The target was a leucine-rich repeat domain-containing protein from Salmonella enterica.

Target sequence: MFDLIKHLNENDIEHTVSDLGNITVTGNLDLRHVSGVDALPDNLTVVGALNLSYTSITNLPDNLTFSSLDLRDTSITNLPDNLTVGEVVFLSRSSTITIPDNFSGTTVFLDA

Starting minibinder sequence: QNELSEEEQVRRFRQAVLDNMAANGEEEEEEVTEALARAMLRFFKVFMPQDEPSPGMRFRIEKRR

Modelled complex:
Amino acid sequence: MFDLIKHLNENDIEHTVSDLGNITVTGNLDLRHVSGVDALPDNLTVVGALNLSYTSITNLPDNLTFSSLDLRDTSITNLPDNLTVGEVVFLSRSSTITIPDNFSGTTVFLDA
Amino acid sequence: QNELSEEEQVRRFRQAVLDNMAANGEEEEEEVTEALARAMLRFFKVFMPQDEPSPGMRFRIEKRR
Repeated sequence: MFDLIKHLNENDIEHTVSDLGNITVTGNLDLRHVSGVDALPDNLTVVGALNLSYTSITNLPDNLTFSSLDLRDTSITNLPDNLTVGEVVFLSRSSTITIPDNFSGTTVFLDA
Repeated sequence: QNELSEEEQVRRFRQAVLDNMAANGEEEEEEVTEALARAMLRFFKVFMPQDEPSPGMRFRIEKRR
């Protein structure tokens, strides 16, 4: 399983860890092309943008919080219904991802 | 010297997205608001090689509340 804390420390990415072990990344988190990103911890907060494009992730964690999220070129087939979305999710135009009824953000389908 | 205000940068980016969609024959199913354009511009500034749409980019925006 991907070790997010090790990655954050090795790359000097600002974060905090709560008393319960929940991680908050205080800015943006770019995991594009990072090998082995197959999962993220539950209750993760990314204050800025979270980029997961080109990762092997298949499921988003419970209670993920972000301002924007890039899921282009992943194997994700569903957005969970417990996301906290600040602004926008980017998807490939070919995506057939299932969007939950309670999703409050905006999806932008983008091929670059 | 190109010290555009953030609001002007957002307005220009929004128009560039609209122009790109029109040039590619995309119909607007959801309004590209200034709020959405601001979010997209923040994403572009962080992750894209340039802070404006290129001619090869293709956008579609889904209706949401």

All structures and outcomes below were predicted by computer, not measured in a laboratory.

## Mutant 1

With glutamate 26 to glutamine, phenylalanine 43 to isoleucine and phenylalanine 59 to tyrosine, predicted affinity was far lower than for the parent sequence, here the starting binder. The mutant could not be placed reliably on the target. In the parent, binder Glu26 had formed a salt bridge with target Arg93, while Phe43 lay against target Asp70 and Phe90, and Phe59 against target Leu110. Losing the charge or altering either ring may have been responsible.

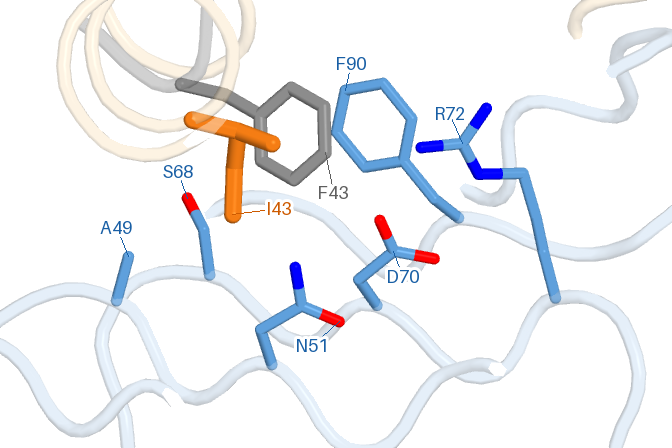
Phenylalanine 43 to isoleucine near target Asp70 and Phe90, with the old side chain gray, the new one orange and target residues blue. Here and below, any dashes link polar atoms that lie close in one sampled model; the text counts only contacts that most of the models share.

## Mutant 2

The mutant carrying arginine 42 to histidine, valine 46 to histidine, methionine 48 to leucine and methionine 57 to asparagine was predicted to engage the target far less strongly than the parent sequence. No dependable binding arrangement emerged. Histidine, shorter and mostly uncharged, was probably a poor substitute in binder Arg42's salt bridge with target Glu87, and polar asparagine a poor match for target Leu110 and Ala112, which Met57 had covered.

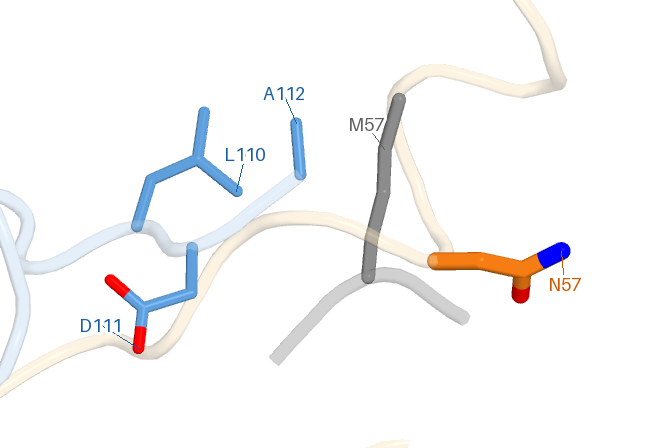
Methionine 57 to asparagine, overlaid on the parent's pose, near target Leu110 and Ala112.

## Mutant 3

Between the parent sequence and the mutant with glutamate 26 to aspartate and phenylalanine 43 to leucine, the parent was by far the better predicted binder. Binder Asp26 kept the salt bridge with target Arg93. Leu43 still met target Phe90 but traded target Asp70 for Ala49 and Ser68. Since the charge pair survived, loss of the aromatic ring was the likelier cause.

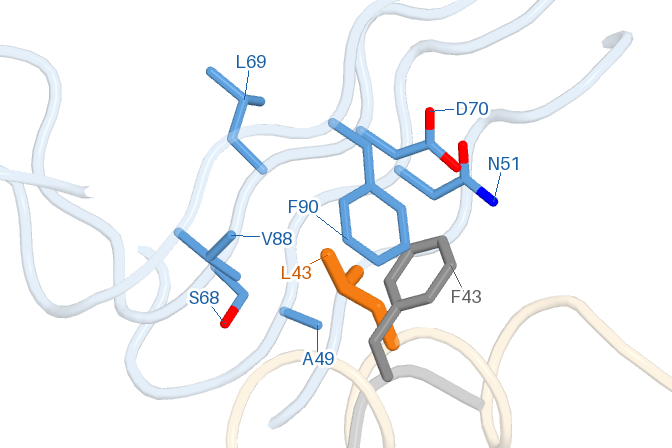
Phenylalanine 43 to leucine among target Ala49, Ser68, Asp70 and Phe90.

## Mutant 4

When arginine 11 to alanine, phenylalanine 13 to tryptophan and proline 49 to glycine were introduced, predicted affinity rose. None of these positions contacted the target consistently, before or after, so any effect was probably indirect. Binder Phe44 gained target Leu110 and Phe59 gained target Val108, while the salt bridge from binder Glu26 disappeared. This mutant became the parent sequence.

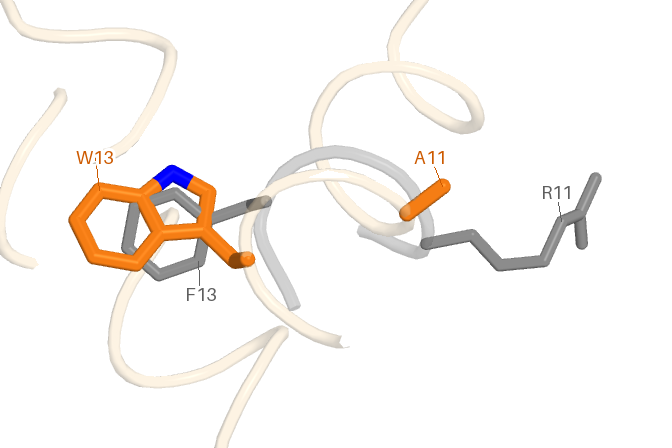
Arginine 11 to alanine and phenylalanine 13 to tryptophan, with no target residue close enough to draw.

## Mutant 5

For alanine 39 to glycine, methionine 40 to leucine and isoleucine 61 to leucine, predicted affinity was far below that of the parent sequence. Binder Ala39 had rested against target Glu87, which glycine only grazed. Leu40 retained target Phe90 and Leu61 reached target Val108, but binder Met57 lost target Leu110. Glycine may also have loosened the second helix, which carried much of the interface.

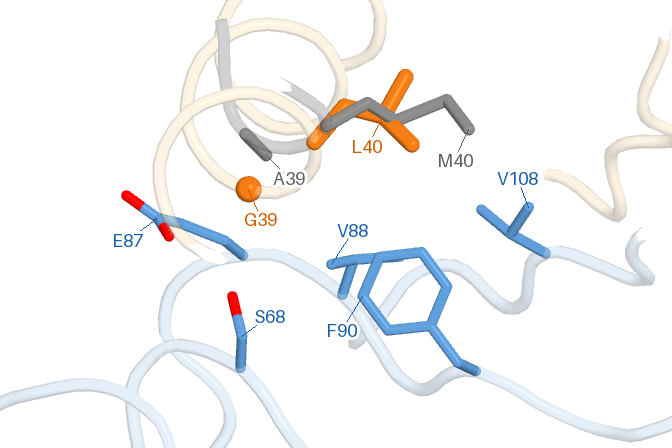
Alanine 39 to glycine and methionine 40 to leucine near target Glu87 and Phe90.

## Mutant 6

The mutant with methionine 40 to tyrosine, glutamate 62 to glutamine and lysine 63 to isoleucine was predicted to bind far more weakly than the parent sequence. Its position on the target was uncertain. Binder Glu62 had bonded to target Thr107 through backbone atoms, which glutamine shares, and Lys63 had made little contact. A rigid tyrosine in place of flexible Met40, against target Phe90, was therefore one plausible cause.

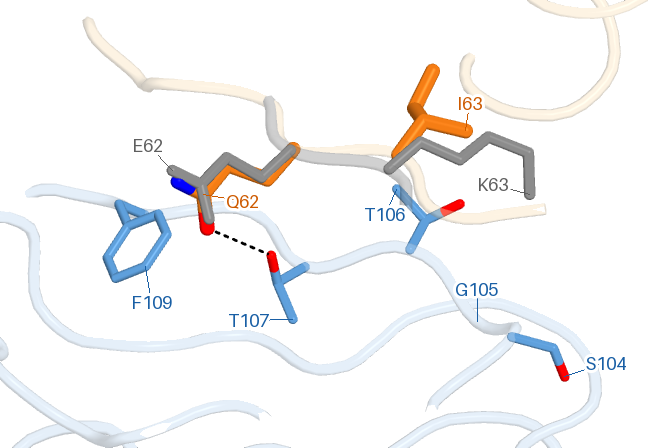
Glutamate 62 to glutamine and lysine 63 to isoleucine beside target Thr106, Thr107 and Phe109.

## Mutant 7

Of the parent sequence and the mutant with leucine 36 to isoleucine, arginine 42 to aspartate and arginine 64 to leucine, the parent had much the higher predicted affinity. Binder Ile36 kept target Thr106 but lost Val108, and Leu64 left target Phe103 and Ser104. Asp42 abolished the salt bridge with target Glu87, and its negative charge may have repelled that residue.

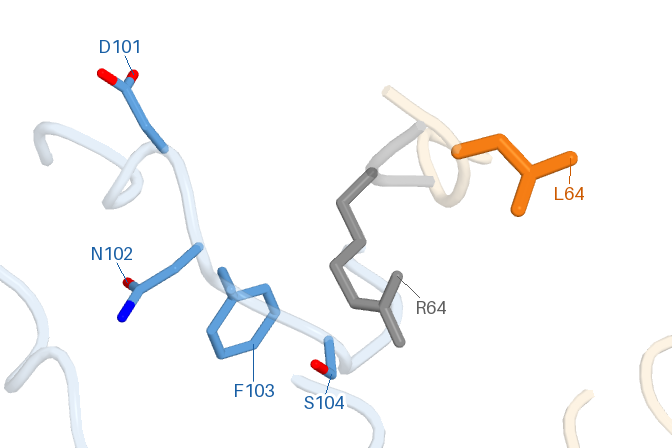
Arginine 64 to leucine near target Phe103 and Ser104.

## Mutant 8

On introducing leucine 36 to glutamine, methionine 40 to phenylalanine, phenylalanine 47 to tryptophan and lysine 63 to leucine, predicted affinity fell sharply. Binder Phe47 had nestled among target Asp30, Arg32, Ala49 and Asn51, with a backbone hydrogen bond to Arg32, whereas Trp47 met only target Asn28 and Ala49. Polar Gln36 lost target Val108, although Phe40 reached it. The backbone bond between binder Glu62 and target Thr107 also vanished, suggesting a shifted fit.

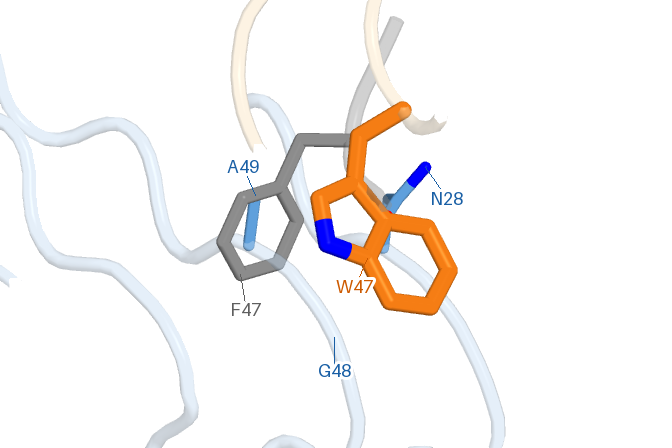
Phenylalanine 47 to tryptophan near target Asn28 and Ala49, with the parent overlaid on the new pose.

## Mutant 9

With asparagine 24 to histidine, valine 46 to glutamate, glutamine 50 to leucine and isoleucine 61 to valine, predicted affinity was higher than for the parent sequence. Binder Val46 had only brushed target Asn28, but the longer, polar Glu46 lay against it and formed a hydrogen bond, a possible source of the gain. Val61 remained in light contact, positions 24 and 50 stayed off the interface, and binder Arg64 gained a hydrogen bond to the backbone of target Ile99. All four replacements were carried forward.

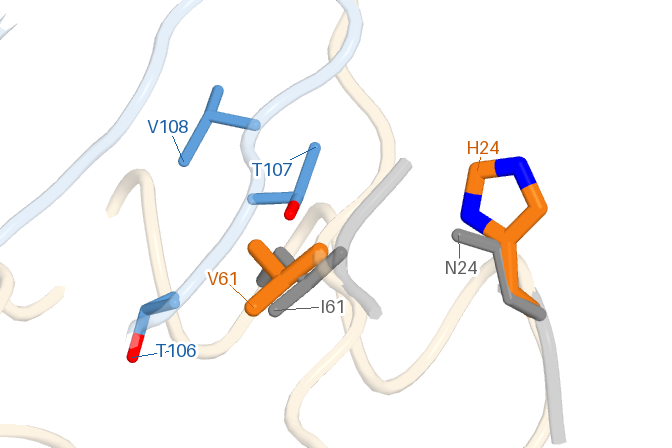
Isoleucine 61 to valine and asparagine 24 to histidine, with target Thr106, Thr107 and Val108.

## Mutant 10

The mutant with arginine 60 to isoleucine and lysine 63 to leucine was predicted to engage the target about as strongly as the parent sequence. Binder Ile60 preserved both the backbone hydrogen bond and the packing with target Phe109, suggesting that arginine's charge was dispensable. Leu63 gained target Thr106, while binder Leu36 lost target Val108. The parent was retained.

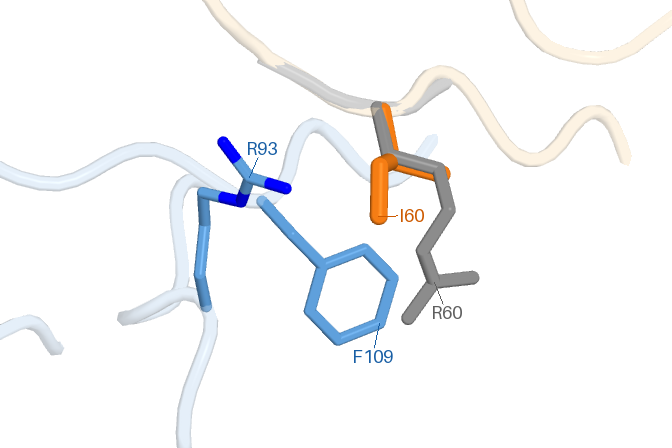
Arginine 60 to isoleucine near target Arg93 and Phe109.

## Mutant 11

Between the parent sequence and the mutant with glutamate 3 to glycine and methionine 48 to serine, the mutant was the better predicted binder. Binder position 3 had no steady contact in either form, and Ser48 gave up methionine's marginal approach to target Arg32 and Arg72. The contacts did not explain the gain. This mutant became the parent sequence.

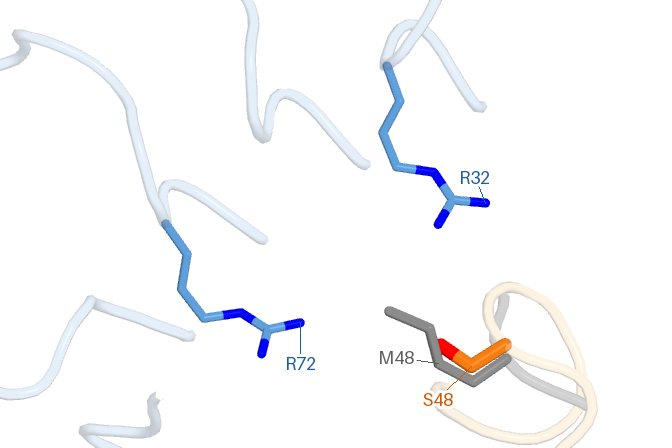
Methionine 48 to serine near target Arg32 and Arg72.

## Mutant 12

When phenylalanine 43 to tryptophan, phenylalanine 47 to tryptophan and arginine 60 to lysine were introduced, predicted affinity dropped steeply. Both tryptophans touched more of the target, but the backbone hydrogen bond from binder position 47 to target Arg32 was lost. Neighboring Phe44 lost target Phe90, and Glu46 lost target Asn28, so the larger rings may have displaced the helix. Lys60 kept its backbone bond to target Phe109 without the packing.

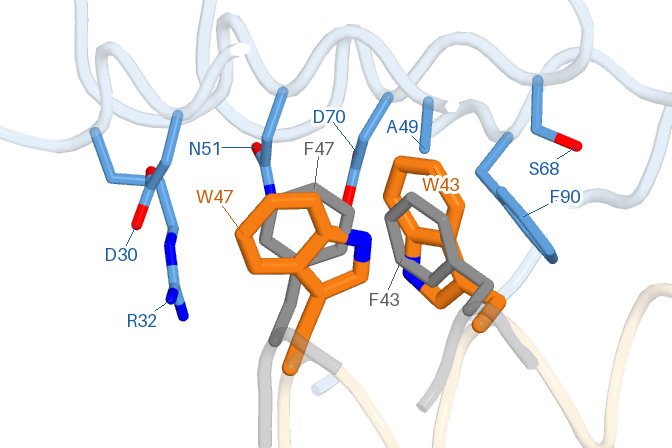
Phenylalanines 43 and 47 to tryptophan near target Asp30, Arg32, Asp70 and Phe90.

## Mutant 13

For valine 61 to phenylalanine and lysine 63 to phenylalanine, predicted affinity was lower than for the parent sequence. The new rings made firmer contact with target Val108 and Thr106, respectively. However, binder Leu36 lost target Val88 and Val108, and Met40 lost target Phe90. Added bulk around the binder's strand may have crowded out the helix.

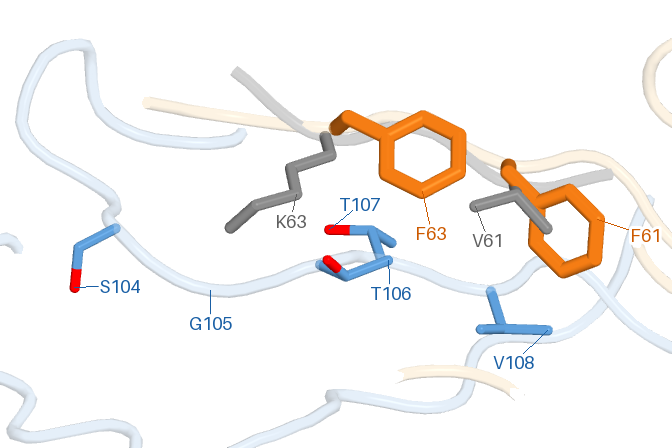
Valine 61 and lysine 63 to phenylalanine beside target Thr106 and Val108.

## Mutant 14

The mutant with alanine 39 to methionine and arginine 58 to phenylalanine was predicted to bind less strongly than the parent sequence. Binder Met39 still met target Glu87, and Phe58 settled against target Arg93, which Arg58 had only skimmed. Binder Leu36, however, lost target Val88, Thr106 and Val108, possibly because the longer Met39 propped the helix away.

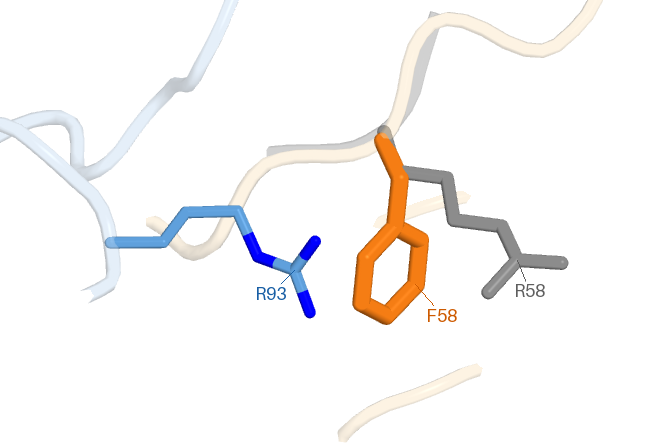
Arginine 58 to phenylalanine beside target Arg93.

## Mutant 15

Of the parent sequence and the mutant with glutamate 46 to glutamine, phenylalanine 47 to tyrosine, methionine 57 to isoleucine and valine 61 to leucine, the parent was predicted to bind far better. The mutant had no credible placement. Tyrosine's hydroxyl may have fitted poorly in binder Phe47's site by target Asp30 and Arg32, but the contacts of Glu46 with target Asn28 and Met57 with target Leu110 were also at stake.

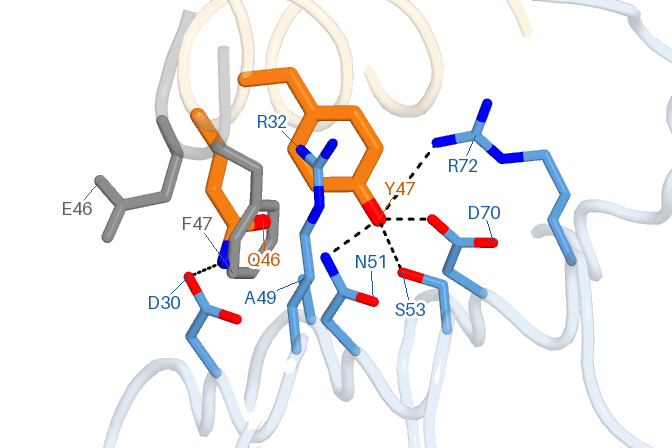
Phenylalanine 47 to tyrosine and glutamate 46 to glutamine, with target Asp30, Arg32, Ala49 and Asn51.

## Mutant 16

On introducing phenylalanine 59 to isoleucine and valine 61 to serine, predicted affinity fell greatly. Binder Phe59 had spanned target Val108 and Leu110, whereas Ile59 reached only Leu110. Ser61 placed a polar group near target Val108. Poorer coverage of this hydrophobic patch apparently outweighed a restored salt bridge between binder Glu26 and target Arg93.

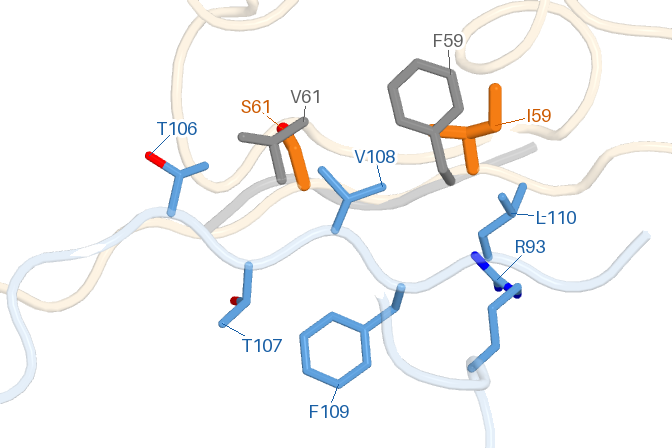
Phenylalanine 59 to isoleucine and valine 61 to serine near target Val108 and Leu110.

## Mutant 17

With methionine 40 to leucine and arginine 42 to glutamine, predicted affinity was lower than for the parent sequence. Binder Leu40 maintained contact with target Phe90, but neutral Gln42 scarcely reached target Glu87. The missing salt bridge was the likeliest explanation, although leucine could have contributed.

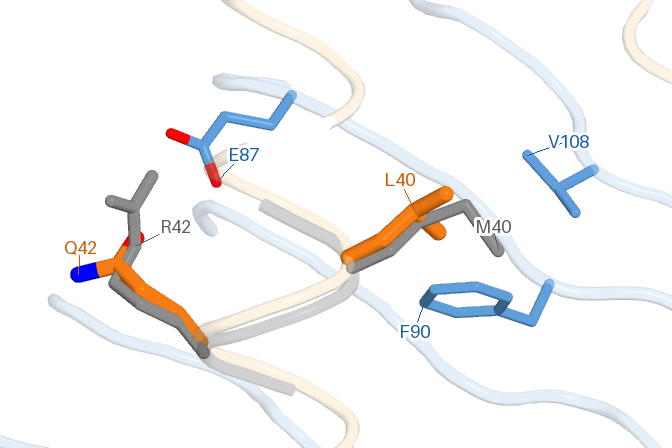
Methionine 40 to leucine and arginine 42 to glutamine near target Glu87 and Phe90.

## Mutant 18

The mutant with methionine 40 to tryptophan, phenylalanine 44 to isoleucine and glutamate 46 to asparagine was predicted to engage the target far less strongly than the parent sequence. Binder Trp40 added target Val108, but Ile44 lost phenylalanine's contacts with target Phe90 and Leu110. The shorter Asn46 hardly reached target Asn28, and binder Phe47 no longer lay against target Arg32. Extra bulk at position 40 apparently could not make up for these losses.

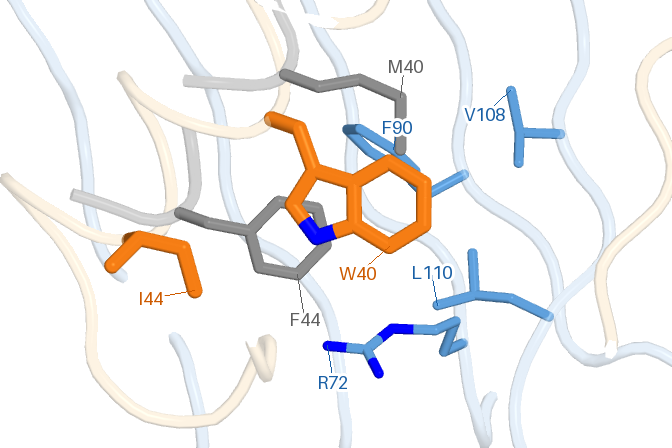
Methionine 40 to tryptophan and phenylalanine 44 to isoleucine near target Phe90, Val108 and Leu110.

## Final sequence and interface preferences

The best design was mutant 11, which also carried the replacements of mutants 4 and 9. Its interface was modelled with confidence, and its predicted affinity was far above that of the starting binder.

Final sequence: QNGLSEEEQVARWRQAVLDNMAAHGEEEEEEVTEALARAMLRFFKEFSGLDEPSPGMRFRVEKRR

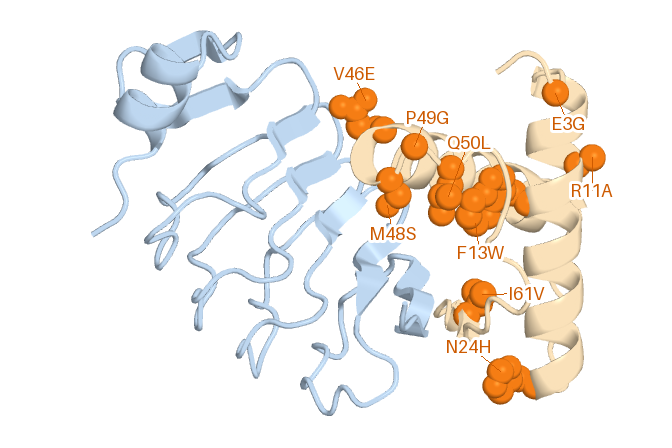
The final complex, with the target pale blue, the binder pale orange and side chains that differed from the start as orange spheres.

Because replacements were always grouped, preferences at single positions remained inferences. On the binder's second helix, the predictions favored phenylalanine at 43 and 44 against target Phe90, and at 47 among target Asp30, Arg32, Ala49 and Asn51. They also favored leucine at 36 over target Val88, Thr106 and Val108, a small alanine at 39, flexible methionine at 40, positive arginine at 42 opposite target Glu87, and glutamate at 46 beside target Asn28.

Toward the binder's C-terminus, the predictions favored hydrophobic Met57 and Phe59 over target Leu110, a compact valine at 61, and backbone pairing of positions 60 and 62 with target Phe109 and Thr107. Position 60 appeared to tolerate isoleucine.

The changes to avoid, by these predictions, were resizing the interface phenylalanines, removing the positive charge at 42, adding bulk at 39, 40 or 61, and putting polar side chains on the hydrophobic patch. Larger side chains often gained contacts of their own while their neighbors lost theirs, and every predicted improvement left the central contact residues intact.